Engineer: The target is a bacterial four helix bundle protein: MKQQPYHKILAWQEANKFVIEVYRKTELFPKQEMFGITSQLRRAALSIPANIVEGRAKQSQKDFVRYLNIAEGSSKECAFFLEISHSLGFLDEKTYDFLEDIRTRADFLLRKYKQSITSPE

The starting design is a 91-residue minibinder: SAKEVRKEFNKKLAELLEKLKPLIKDKKYKKLYDGLIGFKNVVKRLKNKPILRMYVSKSIKALRRDGKKLGINKDLVEQAAEIMEIAKDTN

Computed backbone of the complex, before any changes:
């Protein structure tokens, strides 16, 4: 399999892991949620690594940071739908905590990545 | 009142679902039909008003985006969105 430059970005690695686990853990959500919570959570999750990759392709640092901010916003949207999913019983406590651990680790790495771009030392 | 708004929402949603029933052999209308049922079930269970309003807003945005991608009749999408907006005040 061909390797991509963004595969080495830690924020991307954790965001990609989050996407995979979101898809796995939502497979058994009620079928009526295909345009509801399932679709919205999966779309928001995919947006995180997608915006890291797209931002990296931009010519300006300002545009790059703008895409990373979009990725952070998508992560917050995931937190919202994970909380609702847990409240409704679609996710048990253990699965909710597992997904949130990955999401918050991705957020932390994303903030550090953004910081390394705006304040390289 | 919240009770009166909830009655209006349920009535209008039921009318739309009946309108969609003969169309659900078409996959895109099946997805809309199922999505509206899921939306009703979630709205019924969300007790926190700010969370409910945010869920409704995000669901309407998703409806418009996905409806356009799937080629669902725009007037039907906007009718669904109008009904879903009522849900913001159901609790």
């Amino acid at each position: 399999m061909k390797q991509q430059p963004y595969h080495k970005i830690l924020a991307w690695q954790e965001a990609n892991k989050f996407v995979i686990e979101v898809y796995r853990k939502t497979e058994l959500f009620p079928k009526q949620e295909m345009f509801g919570i399932t679709s919205q959570l999966r779309r928001a999750a995919l947006s995180i690594p997608a915006n890291i990759v797209e931002g990296r392709a931009k010519q300006s640092q300002k545009d790059f940071v703008r895409y990373l901010n979009i990725a952070e916003g998508s992560s917050k949207e995931c937190a919202f739908f994970l909380e609702i999913s847990h409240s409704l019983g679609f996710l048990d406590e253990k699965t909710y905590d597992f997904l949130e651990d990955i999401r918050t680790r991705a957020d932390f790495l994303l903030r550090k990545y953004k910081q390394s771009i705006t304040s390289p030392e | 009142s919240a009770k009166e708004v909830r009655k209006e929402f349920n009535k209008k949603l039921a009318e739309l679902l009946e309108k969609l029933k003969p169309l659900i052999k078409d996959k895109k209308y099946k997805k809309l039909y199922d999505g509206l049922i899921g939306f009703k079930n979630v709205v019924k269970r969300l007790k926190n008003k700010p969370i409910l309003r945010m869920y409704v807003s995000k669901s309407i945005k998703a409806l418009r985006r996905d409806g356009k991608k799937l080629g669902i009749n725009k007037d039907l999408v906007e009718q669904a969105a109008e009904i879903m907006e009522i849900a913001k005040d159901t609790n």

How does it sit?

Analyst: Its second and third helices face the target. Binder I51, M54 and Y55 cover a hydrophobic patch around target F80 and I84, while binder K31 and I37 meet a loop carrying target Q32 and F35. All structures and binding changes here are computed, with no measurement to confirm them.

Engineer: The first round changes binder S to H at position 59 and R to A at 65. The serine hydrogen-bonds to target Q40; the arginine lies against target R43.

Analyst: Computed binding goes down, so the start remains the working design. H59 only grazes the target, and A65 makes no lasting contact. The lost hydrogen bond may contribute.

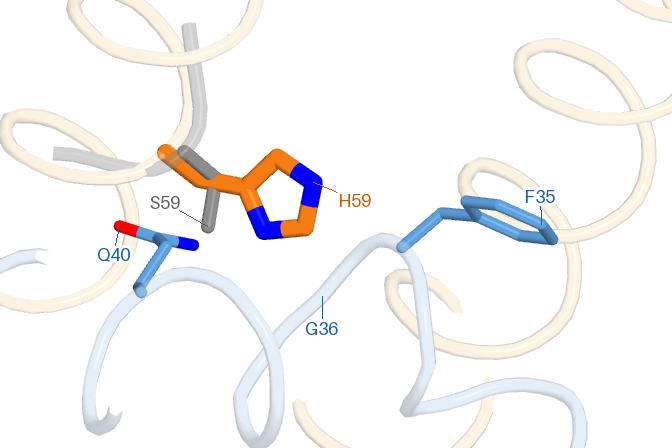
S to H at position 59, with the old side chain gray, the new orange, and target F35, G36 and Q40 blue. Each close-up shows one of several predicted models, with close polar atoms joined by dashes; the discussion ignores those that don't recur across predictions.

Engineer: What about M to S at position 54, which rests on target F80, with R to Q at 65, beside target R43?

Analyst: That is a much poorer predicted binder. No reliable pose emerges, perhaps because serine cannot cover the aromatic ring.

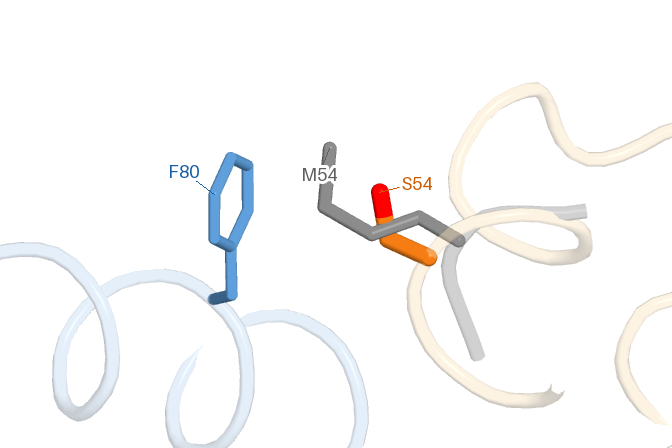
M to S at position 54, beside target F80.

Engineer: Next come S to G at position 1, D to T at 34 and I to T at 51. Binder S1 has no stable contact, D34 grazes target Q32, and I51 meets target F80 and I84.

Analyst: The modelled interface improves, and all three mutations enter the working design. T51 keeps the same partners, T34 brushes target Q32 and F35, and G1 stays free. These contacts don't explain the gain.

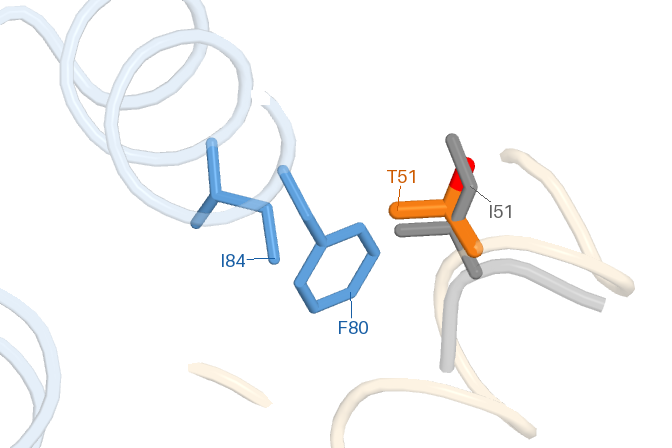
I to T at position 51, with target F80 and I84.

Engineer: And K to Q at position 31, against target F35, with T to L at 51, against target F80 and I84?

Analyst: The calculation disfavors the pair. Those contacts persist and L51 also reaches target E83, but binder K58 loses its salt bridge to target E77, a possible cause.

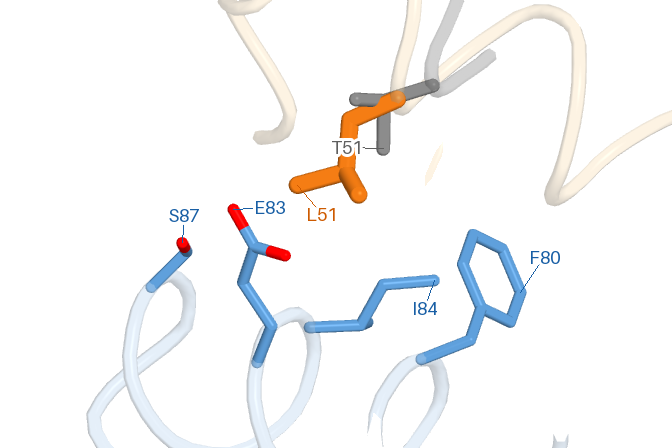
T to L at position 51, with target F80, E83, I84 and S87.

Engineer: Suppose T goes back to I at position 51, on that same patch, with R to M at 65, beside target R43.

Analyst: Computed binding is about level, so neither is kept. I51 covers the same residues, and M65 touches target R43 without the like charge. Threonine at 51 seems dispensable.

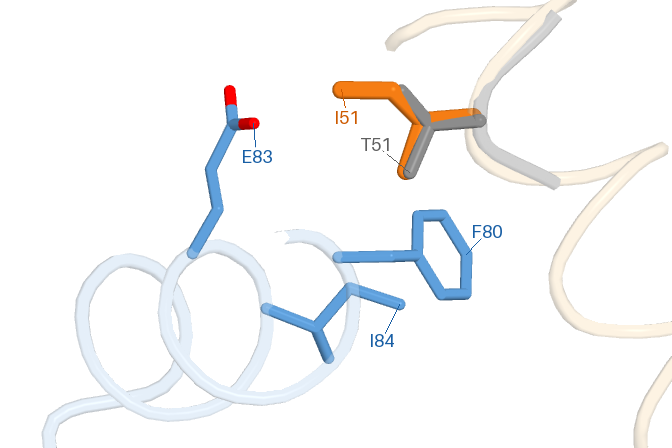
T to I at position 51, with target F80, E83 and I84.

Engineer: How about K to F at position 31, on target F35, and S to T at 59, hydrogen-bonded to target Q40?

Analyst: This is a better predicted binder and becomes the working design. F31 lies against target M34 as well as F35, and T59 retains the bond. Added nonpolar surface from either mutation could help.

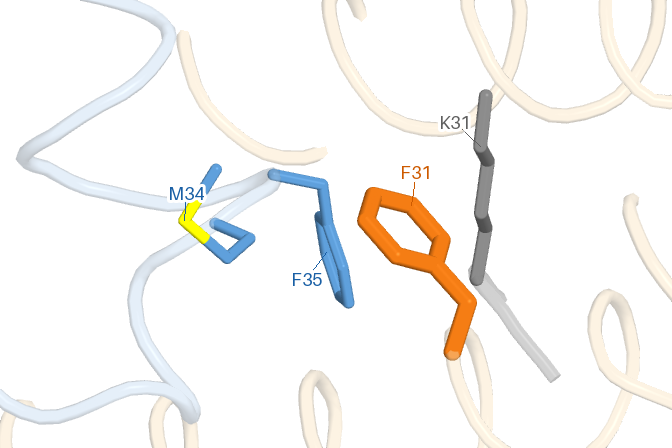
K to F at position 31, with target M34 and F35.

Engineer: Then F to D at position 31, on target M34 and F35, with Y to L at 55, which spans target I37, F80 and I84?

Analyst: The modelled interface deteriorates. D31 keeps only target F35, and L55 only target I84. Leucine probably lacks the reach to span the patch.

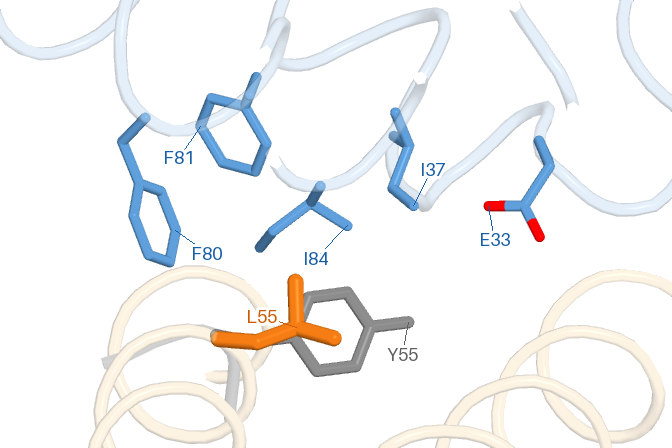
Y to L at position 55, with target I37, F80, F81 and I84.

Engineer: This round repeats F to D at position 31, on the target loop, with L to Q at 70, which has no regular partner.

Analyst: Computed binding goes up, and both join the working design. D31 rests on target M34, which Q70 grazes. That hardly explains the gain, but it suggests the previous loss came from replacing binder Y55.

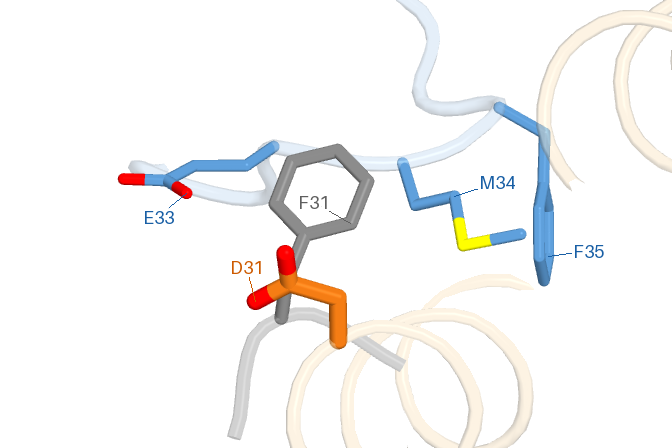
F to D at position 31, with target E33, M34 and F35.

Engineer: Now T to V at position 34, L to M at 63 and R to Y at 65? Respectively, the old residues graze target Q32 and lean on target F35 and R43.

Analyst: The result is a poorer predicted binder. V34 settles against target Q32, but M63 loses its contact and Y65 merely brushes target R43. Less cover for target F35 may be the cost.

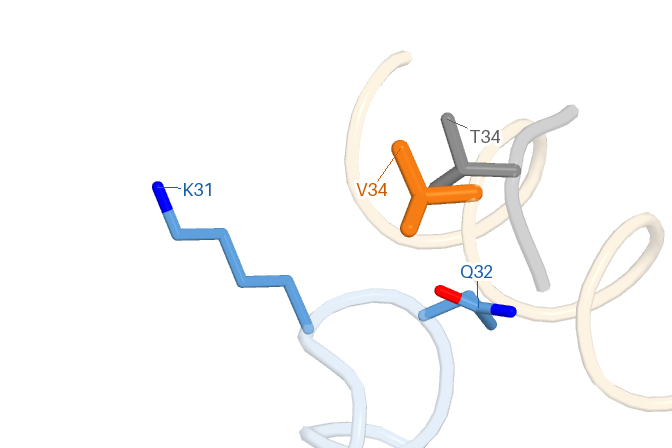
T to V at position 34, with target K31 and Q32.

Engineer: What of L to W at position 36, touching target F35, and K to I at 58, lying along target E77, F80 and F81?

Analyst: Computed binding drops sharply. I58 keeps those partners, but W36 scarcely reaches target F35. Binder Y55 gains a hydrogen bond to that residue's backbone, while binder V42, A62 and R65 lose contacts. The bulky tryptophan may shift the fit.

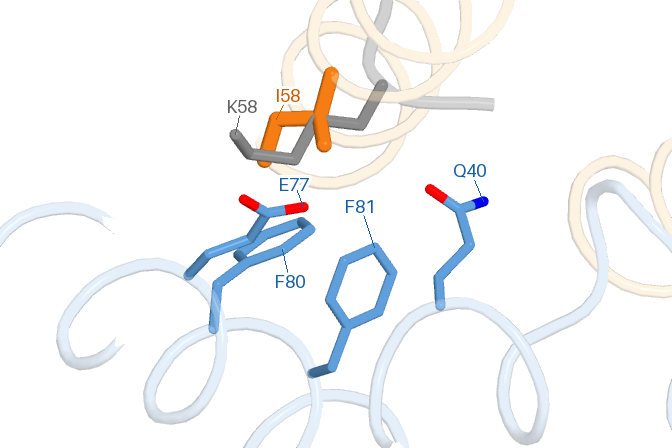
K to I at position 58, with target Q40, E77, F80 and F81.

Engineer: Take G to A at position 35, R to K at 45 and D to N at 66. The glycine's backbone hydrogen-bonds to target Q32. The arginine touches target L88 and bonds to its backbone; the aspartate touches target M34 and bonds to target F35's backbone.

Analyst: The calculation strongly disfavors them. Without a dependable pose the cause is unclear, though each mutation could disturb a hydrogen bond.

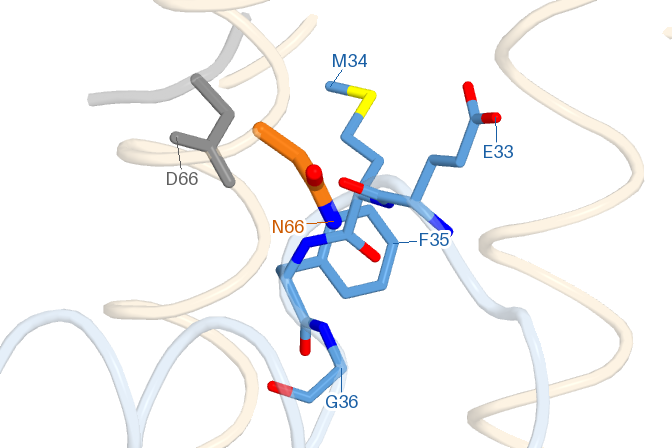
D to N at position 66, laid onto the earlier pose, near target M34 and F35.

Engineer: And G to F at position 35 with R to F at 45, the partners of target Q32 and L88?

Analyst: It is a far poorer predicted binder, with no trustworthy placement. A ring may not fit where glycine sat, and phenylalanine cannot supply arginine's hydrogen bond.

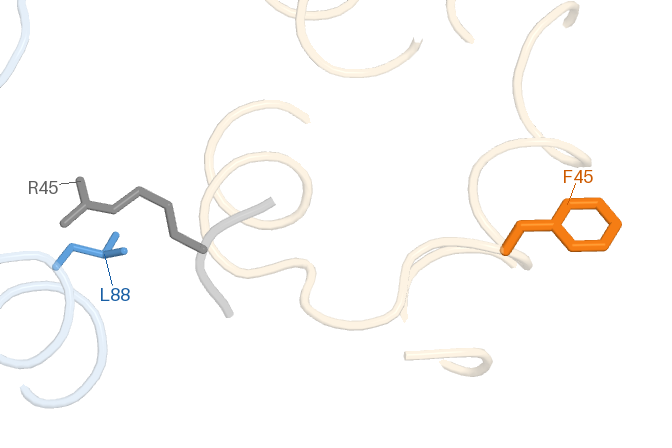
R to F at position 45, laid onto the earlier pose, beside target L88.

Engineer: What happens with F to S at position 39, which skims target Q32 and F35, and Y to F at 55, on the hydrophobic patch?

Analyst: Computed binding falls steeply, and the pose is uncertain. Binder F39 may support the fold, or the tyrosine hydroxyl may matter; this round cannot separate them.

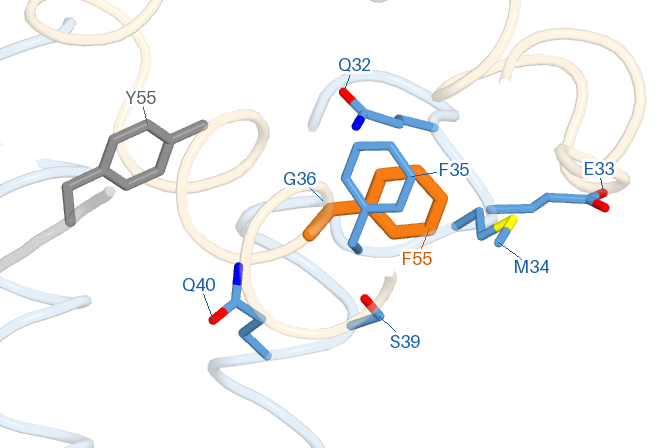
Y to F at position 55, laid onto the earlier pose, with target F35, G36, S39 and Q40.

Engineer: Consider R to K at position 45, bonded to target L88, with R to T at 65, against target R43.

Analyst: Predicted binding is essentially unchanged, and the working design stays. K45 touches target L88 without the hydrogen bond, and T65 loses contact. Since lysine seems tolerated, the earlier triple mutation more likely suffered at binder position 35 or 66.

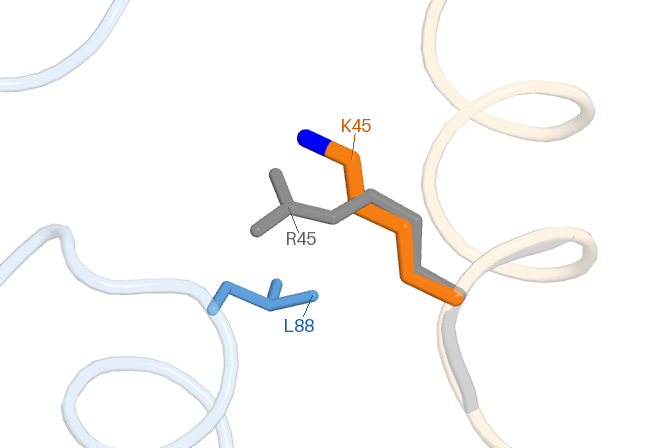
R to K at position 45, beside target L88.

Engineer: How about K to H at position 27, grazing target E33, and T to V at 59, which touches target F35 and bonds to target Q40?

Analyst: The modelled interface deteriorates badly. Neither new residue holds a contact, and binder T51 leaves target F80. Valine resembles threonine in shape, so the missing hydroxyl is a likely cause.

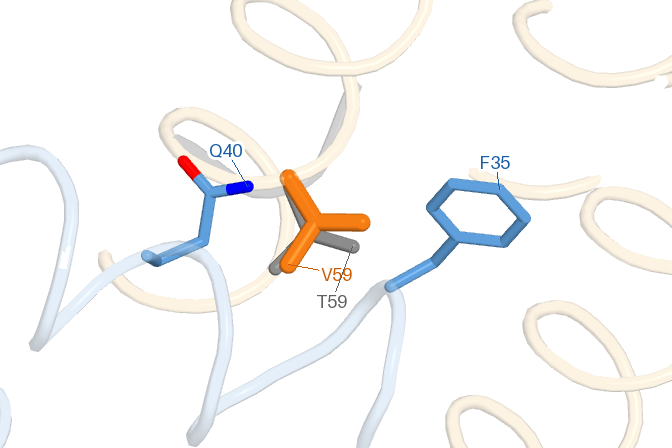
T to V at position 59, with target F35 and Q40.

Engineer: And D to A at position 66 with I to T at 72? Both old residues touch target M34, and the aspartate bonds to target F35's backbone.

Analyst: These are heavily disfavored by the calculation. No convincing pose remains, plausibly because both polar and nonpolar holds on the loop are weakened.

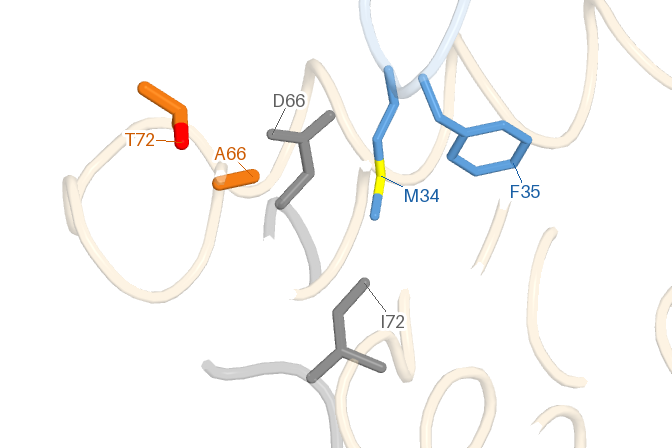
D to A at position 66 and I to T at 72, laid onto the earlier pose, with target M34 and F35.

Engineer: Which design comes out best overall?

Analyst: The working design from round eight, a far better predicted binder than the start, carrying G1, D31, T34, T51, T59 and Q70: GAKEVRKEFNKKLAELLEKLKPLIKDKKYKDLYTGLIGFKNVVKRLKNKPTLRMYVSKTIKALRRDGKKQGINKDLVEQAAEIMEIAKDTN

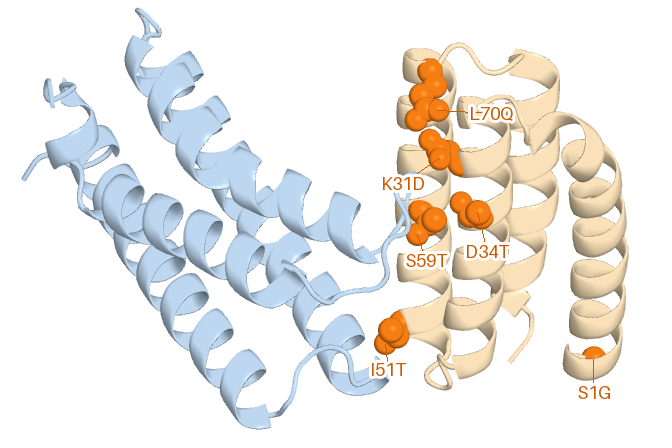
The final complex, with the target pale blue, the binder pale orange and side chains differing from the start as orange spheres.

Engineer: So what does this target want?

Analyst: The predictions favor nonpolar cover in two places. Target loop residues M34 and F35 nestle among binder L32, L36, A62, L63, I72 and M84. The target's helical face, including I37, F80, F81, I84 and L88, takes binder V42, L46, T51, M54, Y55 and the long chain of K58.

They also favor keeping the binder's hydrogen bonds, with a small hydroxyl side chain at 59, aspartate at 66 and glycine at 35. Position 45 appears to accept arginine or lysine, 51 threonine or isoleucine, and 65 need not be charged. Avoid added bulk at 35, 36 and 59, and smaller side chains at 39, 54, 55 and 72. Because the mutations came in groups, each of these preferences remains an inference.